Side-chain changes in a minibinder against a NifX family protein

The target is a putative Fe-Mo cluster-binding NifX family protein from Rhizomicrobium.

Target sequence: MKFAVASEDFQSISGHAGHAARFLVYEAEAGEHPVEIARIDLNEEQTVHNFKGGAHPLDGVQVLIAGSAGGCFVEKMKERGITTVVAPNMAPATAVAAYMLGILAPLTEAGACSCSHEH

Starting binder sequence: GPSFISEETAERIFEFLDFVMRRGDENGLDYGLELMESLAKSPKERKEARKVRKELLKMGRAEIERRRAA

Computed backbone of the complex, before any changes:
């Protein structure tokens, strides 16, 4: 299972997932420690807030972890088949481990996004 | 294990606590212990949970310090 963790400095978890440009990518299997396998560095047009559509660099992961995320971001990730999780202050690998152990709950904001998207 | 949580849940929390102590993640340690305490629902369970949290926090911080010195 692959995870993207929003991380501006590549050391700590960052908030504001829709505007995040940098992500650590982990792979984790049940009973194994998470392994960092890649990093994603989005340009300004590729942040989820700004992205116009089509294939996205984040499409390879199943779960996205961030310090905070808005309802519109959660809906956009859901459309891509990506589960959004908000993690409190902890190391990126620790948040991945918490999720794999079932002690880090997904953020659910169904119906929270009311943004107009026509333009 | 503590009487206020299921055996399965306790195993997951302690596995997580072991992971955070080995990595020296004090914020992760606090998260795991706060989660454990939050599962206590009665006054008796909360008293037990606070005692267990205090003991585990002391042990976990000592282990993190030991690993940092190595």
């Amino acid at each position: 299972m692959k995870f993207a963790v929003a991380s501006e400095d590549f050391q700590s978890i960052s908030g504001h997932a829709g505007h995040a440009a940098r992500f650590l990518v982990y792979e984790a299997e049940a009973g194994e420690h998470p392994v960092e396998i890649a990093r994603i560095d989005l340009n300004e047009e590729q942040t989820v807030h700004n992205f116009k559509g089509g294939a996205h660099p984040l499409d390879g992961v199943q779960v996205l972890i961030a310090g905070s995320a808005g309802g519109c971001f959660v809906e956009k990730m859901k459309e891509r088949g990506i589960t959004t999780v908000v993690a409190p202050n902890m190391a990126p690998a620790t948040a991945v481990a918490a999720y794999m152990l079932g002690i880090l709950a997904p953020l659910t904001e169904a119906g929270a996004c009311s943004c107009s998207h026509e333009h | 294990g503590p009487s206020f949580i299921s055996e399965e849940t306790a195993e997951r929390i302690f596995e997580f606590l072991d992971f955070v102590m080995r990595r020296g993640d004090e914020n992760g340690l606090d998260y795991g212990l706060e989660l454990m305490e939050s599962l206590a629902k009665s006054p008796k369970e909360r008293k037990e949970a606070r005692k267990v949290r205090k003991e585990l926090l002391k042990m976990g911080r000592a282990e993190i310090e030991r690993r940092r010195a190595a």

All structures and changes in binding described here are computational predictions rather than experimental observations.

The first variant carried the substitution D25->G in a loop of the binder. D25 had hydrogen-bonded to the backbone of target A91 and to target T94, and also rested against T94. The predicted effect was strongly negative, and the variant could not be placed on the target with confidence. Glycine has no side chain to make such bonds and leaves a loop more flexible, so the change probably removed an anchor. The starting binder remained the best design so far.

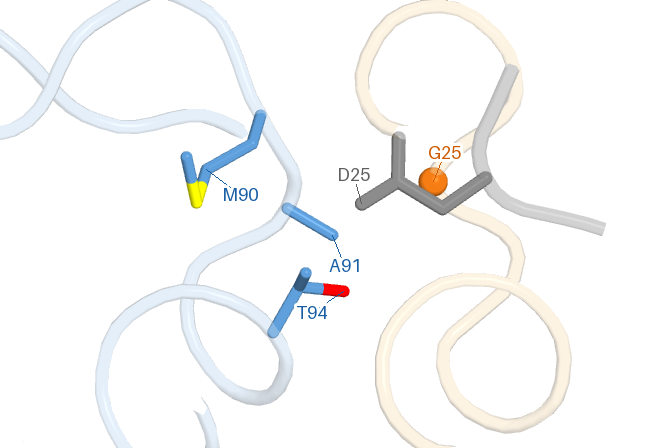
D25->G laid onto the earlier design's pose near target M90, A91 and T94, with the old side chain in gray, the new residue in orange and target residues in blue. These views use one predicted model apiece and draw its polar contacts as dashes; only those that persist from model to model count as bonds in the text.

The next variant combined E15->Y, D25->E and L35->M. E15, in the binder's first helix, had touched target L101, D25 had bonded to A91 and T94, and L35, in the second helix, had touched target I103. This variant was predicted to bind worse and was set aside. Y15 and M35 kept the same partners, while E25 preserved its hydrogen bonds and added packing against M90 and A91. Elsewhere, binder R23 gained a hydrogen bond to T94 and binder F19 lost contact with A93. The longer glutamate may have shifted the fit, but no single substitution could be blamed.

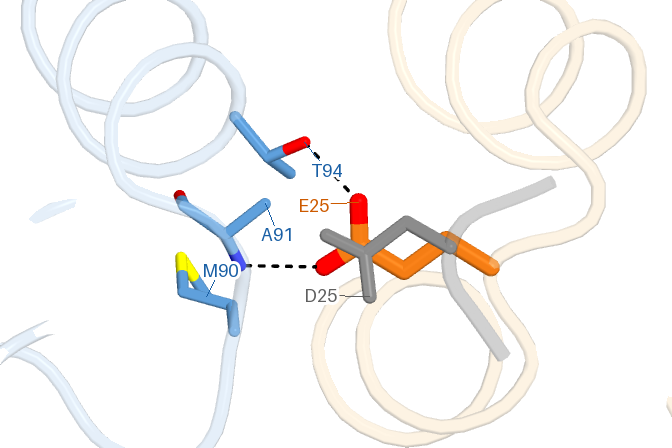
D25->E beside target M90, A91 and T94.

E15->A was then tried alone, at the position where glutamate had lain against target L101. The result was a better predicted binder, and it became the best design so far. A15 still touched L101. A likely reason is that a small nonpolar side chain could meet the leucine without holding a charge, which prefers water, beside a hydrophobic surface. Alanine also favors helix formation.

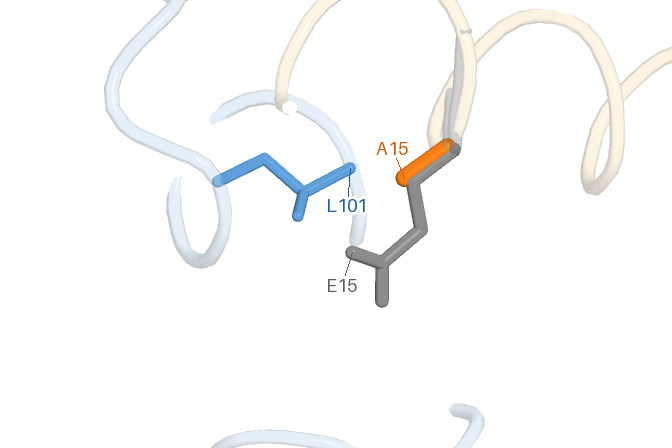
E15->A beside target L101.

With A15 in place, D25->P replaced the aspartate that bonded to target A91 and T94. Predicted binding was far worse, and no reliable bound arrangement emerged, so the substitution was dropped. Proline stiffens a loop where glycine loosens it, yet both fared badly. Their shared lack of a hydrogen-bonding side chain seemed the simplest explanation.

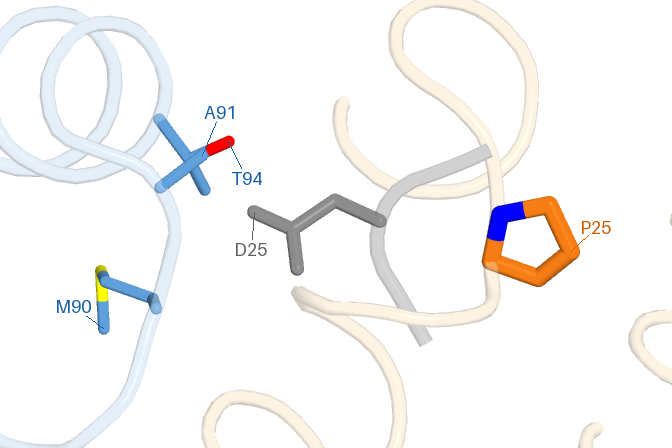
D25->P laid onto the earlier design's pose near target M90, A91 and T94.

Another variant brought together R23->K, N27->Q and Y31->F. Binder R23 had only grazed target A93. In the second helix, N27 had rested on target N89, and Y31 had lain against P88 and M90 while hydrogen-bonding to the backbone of I103. This was a much poorer predicted binder and was not kept. K23 brushed A93 and T94, Q27 still met N89, and F31 contacted P88, M90, I103 and L104. Phenylalanine lacks the tyrosine hydroxyl, however, and the bond to I103 was gone. That loss was a plausible cause, although the other substitutions may have contributed.

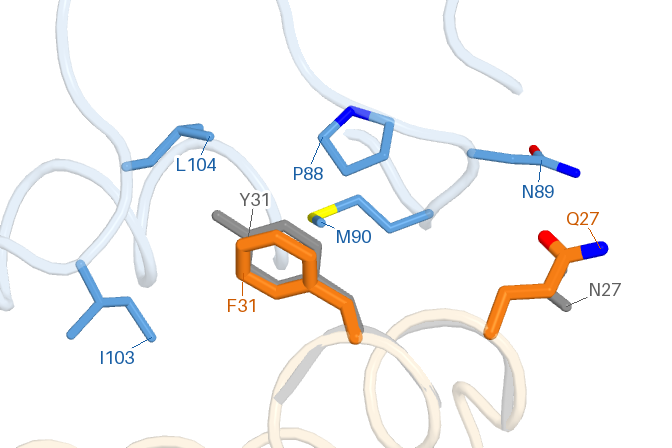
Y31->F and N27->Q with target P88, N89, M90, I103 and L104.

N27->T changed only the binder residue that had rested on target N89. Its predicted effect was strongly negative, leaving the binder without a dependable position on the target, and N27 was retained. Threonine is polar like asparagine but branches right next to the backbone, a shape that may have fitted poorly against N89 or disturbed the start of the second helix.

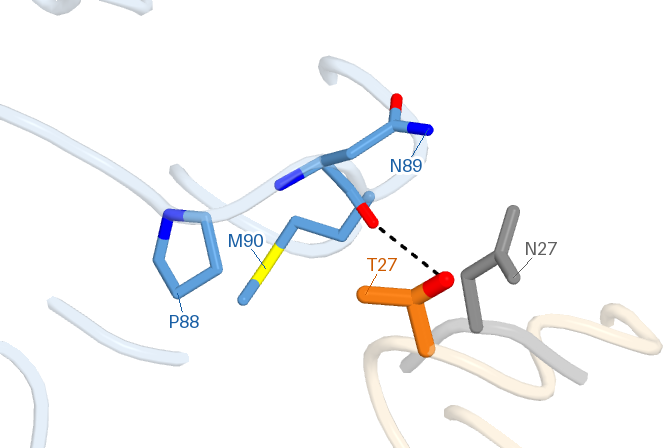
N27->T near target P88, N89 and M90.

F16->R and D25->S were tested together. F16, in the binder's first helix, had sat among target T94, A98, L101 and I103, and D25 had supplied the loop's hydrogen bonds to A91 and T94. The pair was predicted to bind far worse, with no trustworthy model of the complex, and was discarded. Arginine would bring a charge into a largely hydrophobic patch, while serine is shorter than aspartate and uncharged. Either could have been enough to upset the interface.

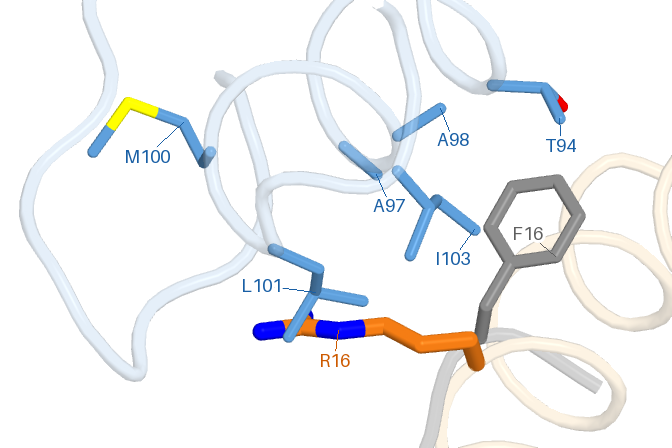
F16->R laid onto the earlier design's pose near target T94, A97, A98, M100, L101 and I103.

R22->E reversed the charge of a residue in the binder's first helix that had made no consistent contact with the target. The predicted effect was neutral, and the best design so far stayed as it was. E22 only just reached target H33, suggesting that the position was too peripheral for its charge to matter much.

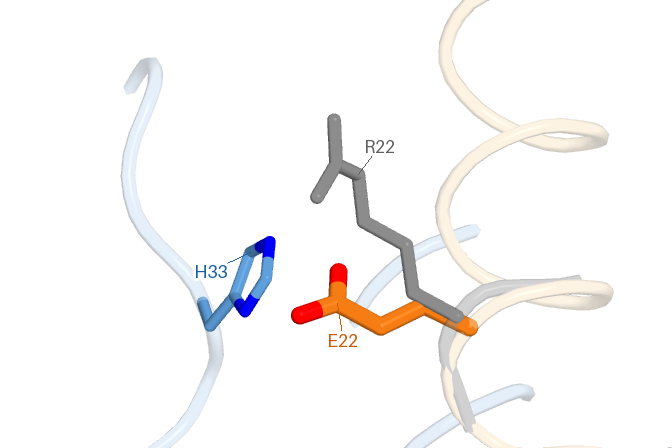
R22->E near target H33.

The following variant paired R12->K with L35->F. Binder R12 had skimmed target L101, G102 and I103, and binder L35 had leaned on I103. Predicted binding was essentially unchanged, and neither substitution was carried forward. K12 kept the positive charge and light contact with L101 and I103, while F35 met I103 much as leucine had. The larger ring found no new partner, which may be why it offered no evident advantage.

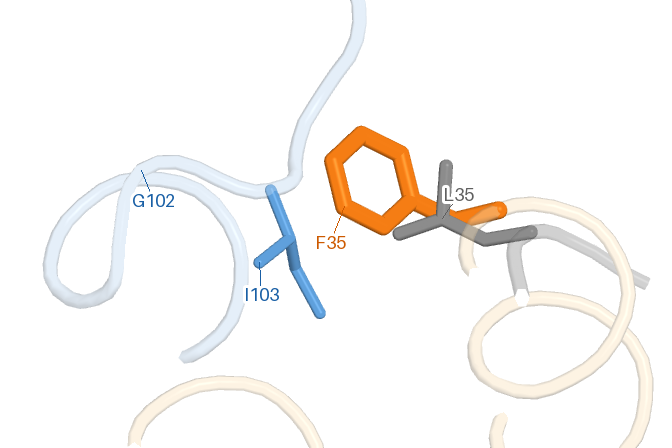
L35->F near target G102 and I103.

Next came F19->Y with R23->A, both in the binder's first helix. F19 had spread across target H33, P34, A93, T94 and A97, whereas R23 had made only glancing contact with A93. This variant was predicted to bind better and became the best design so far, with A15, Y19 and A23. Y19 kept the ring's contacts apart from A93 and showed no new hydrogen bond, and A23 had no lasting contact with the target. The contacts therefore did not explain the gain. A more polar ring edge or the removal of a flexible, charged side chain might have helped, but the two were not separated.

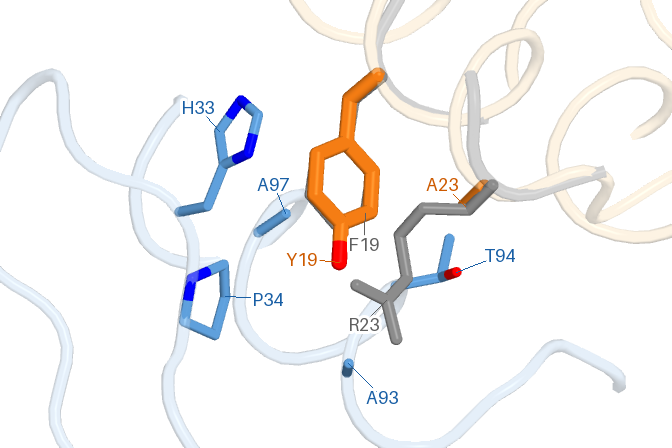
F19->Y and R23->A with target H33, P34, A93, T94 and A97.

On that design, R12->Q, F16->L and Y19->M were introduced together. R12 had lightly touched the target around L101, F16 had contacted T94, A98, L101 and I103, and Y19 had covered H33, P34, T94 and A97. The outcome was a far poorer predicted binder, which was rejected. Q12 gained a hydrogen bond to the backbone of L101, but L16 lost T94, and M19 lost both P34 and T94. Binder V20 now touched T94, while D25 no longer rested against it. Exchanging both aromatic rings for slimmer side chains probably cost more close packing than the new contacts could repay.

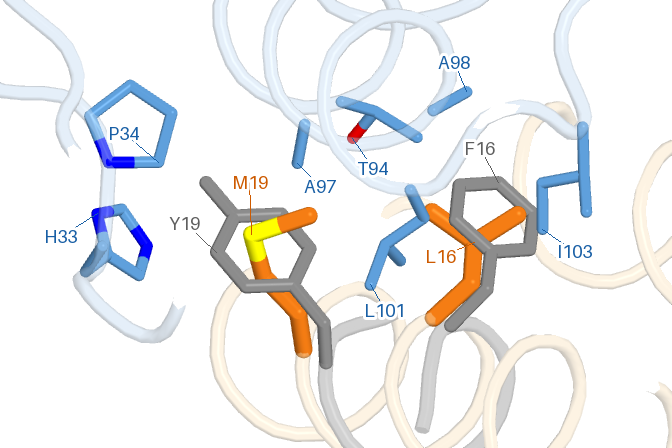
Y19->M and F16->L with target H33, P34, T94, A97, A98, L101 and I103.

A15->L and F16->W enlarged neighboring binder residues. A15 had touched target L101, and F16 had occupied the patch formed by T94, A98, L101 and I103. The predicted effect was negative by a wide margin, and neither was adopted. L15 still met L101, W16 added M90 and A97 to the earlier contacts, and binder D25 gained packing against A91. The extra bulk at one or both positions may have crowded the interface, since touching more residues need not mean fitting them well.

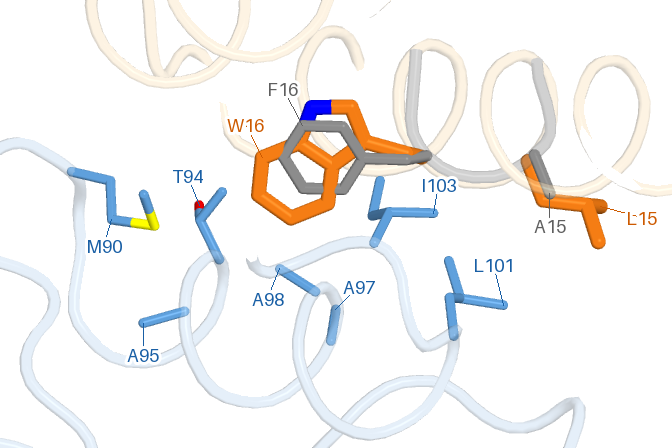
F16->W and A15->L with target M90, T94, A95, A97, A98, L101 and I103.

D25->N returned to the binder's loop, where the aspartate bonded to target A91 and T94. The variant was predicted to bind much worse and had no convincing placement on the target, so D25 stayed. Asparagine is almost the same shape as aspartate, but it is neutral and replaces an accepting oxygen with a hydrogen-bond donor. This suggested that the site needed the carboxylate itself, consistent with glutamate having preserved the bonds earlier.

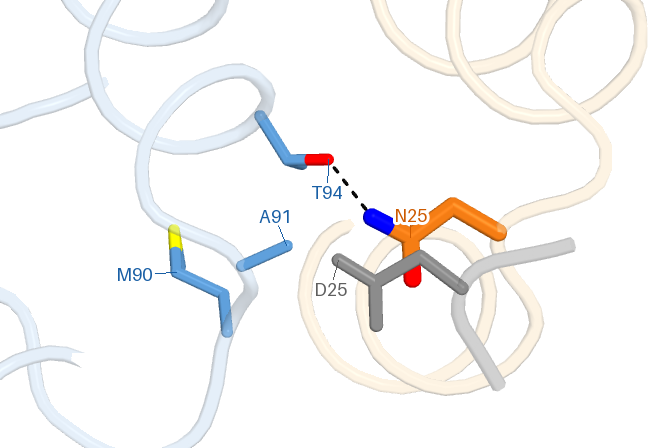
D25->N near target M90, A91 and T94.

R12->Y was then combined with Y19->M. Binder R12 had been at the fringe of the interface near target L101 and I103, and Y19 had lain over H33, P34, T94 and A97. Predicted binding again became far worse, and the variant was left behind. Y12 made only faint contact with L101 and I103, and M19 held H33 and A97 but lost P34 and T94. Binder D25 gained packing against M90 and A91. Both variants containing M19 had lost the same contacts, pointing to a need for the flat ring, though methionine was never tested alone.

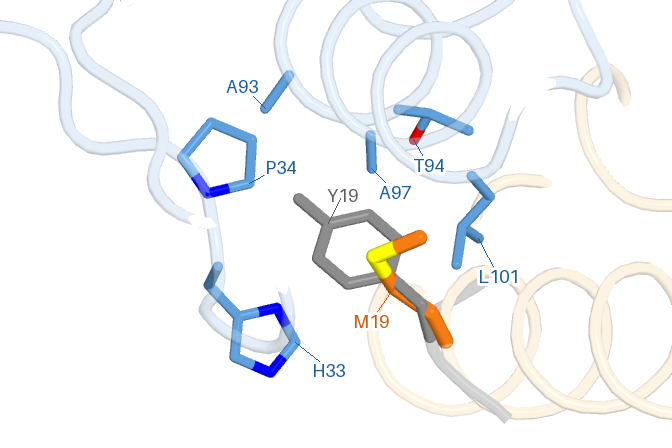
Y19->M with target H33, P34, A93, T94, A97 and L101.

A further variant contained R12->K, F16->Y and D25->N. These altered the binder's light contact near target L101, its ring among T94, A98, L101 and I103, and its hydrogen bonds to A91 and T94. It was a much poorer predicted binder, lacked a well-defined bound position and was not retained. D25->N had done as much on its own and probably sufficed here, so little could be learned about tyrosine at position 16.

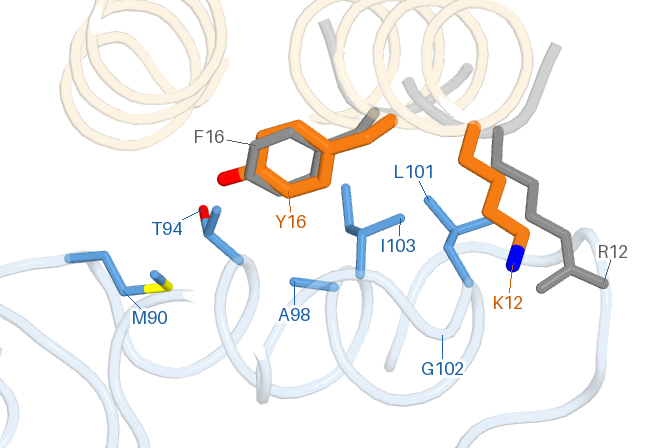
F16->Y and R12->K near target M90, T94, A98, L101, G102 and I103.

R22->E, N27->D and L35->V were also tried together. Binder R22 had had no regular partner, N27 had rested on target N89, and L35 had contacted target I103. The predicted effect was positive, making this the best design so far. E22 brushed H33, D27 stayed against N89, and the shorter V35 only grazed I103. Binder D25 gained packing against M90, and binder Y31 against I103. Aspartate keeps the shape of asparagine, unlike threonine or glutamine, and its charge can stabilize the start of a helix. Valine may have left Y31 more room. R22->E had been neutral alone in an earlier design, so the other substitutions were likelier contributors, but neither was isolated.

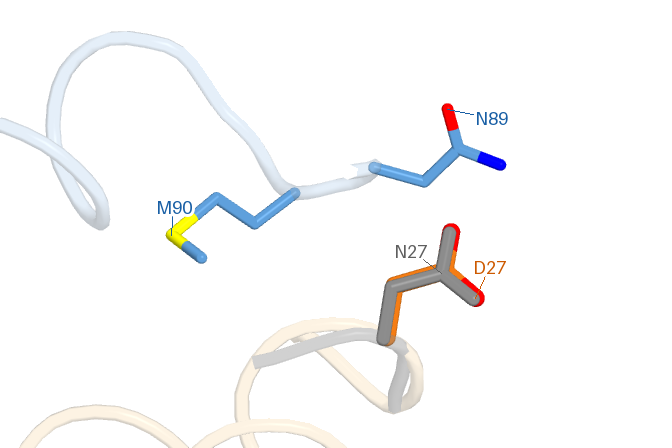
N27->D beside target N89 and M90.

That variant was the best design overall and was predicted to bind far better than the starting binder, with a confidently modelled interface. It carried E15->A, F19->Y, R22->E, R23->A, N27->D and L35->V.

Final binder sequence: GPSFISEETAERIFAFLDYVMEAGDEDGLDYGLEVMESLAKSPKERKEARKVRKELLKMGRAEIERRRAA

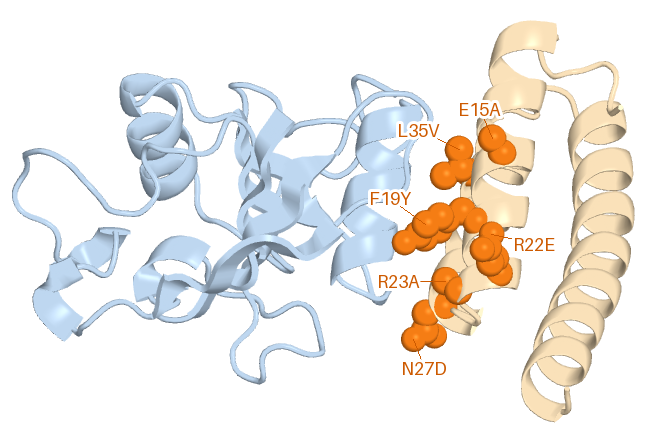
The whole final complex, with the target in pale blue, the binder in pale orange and the side chains that differ from the start as orange spheres.

For this target, the predictions favored an interface carried by aromatic rings and a precisely placed carboxylate. Binder D25, bonded to target T94 and the backbone of A91, had the clearest requirement, as even asparagine could not replace it. The best design also had phenylalanine at 16 against T94, A98, L101 and I103, tyrosine at 19 over H33, P34, T94 and A97, and tyrosine at 31 against P88, M90, I103 and L104, with a hydrogen bond to the I103 backbone. Support for these rings came from combined substitutions and was less direct. Around them, the predictions favored a small nonpolar residue at 15 beside L101 and aspartate or asparagine at 27 beside N89, while positions 22 and 35 appeared more tolerant. They argued against replacing D25 or putting threonine at 27 and, more tentatively, against removing the hydroxyl at 31, giving up the ring at 19, or changing the size or charge of the side chain at 16.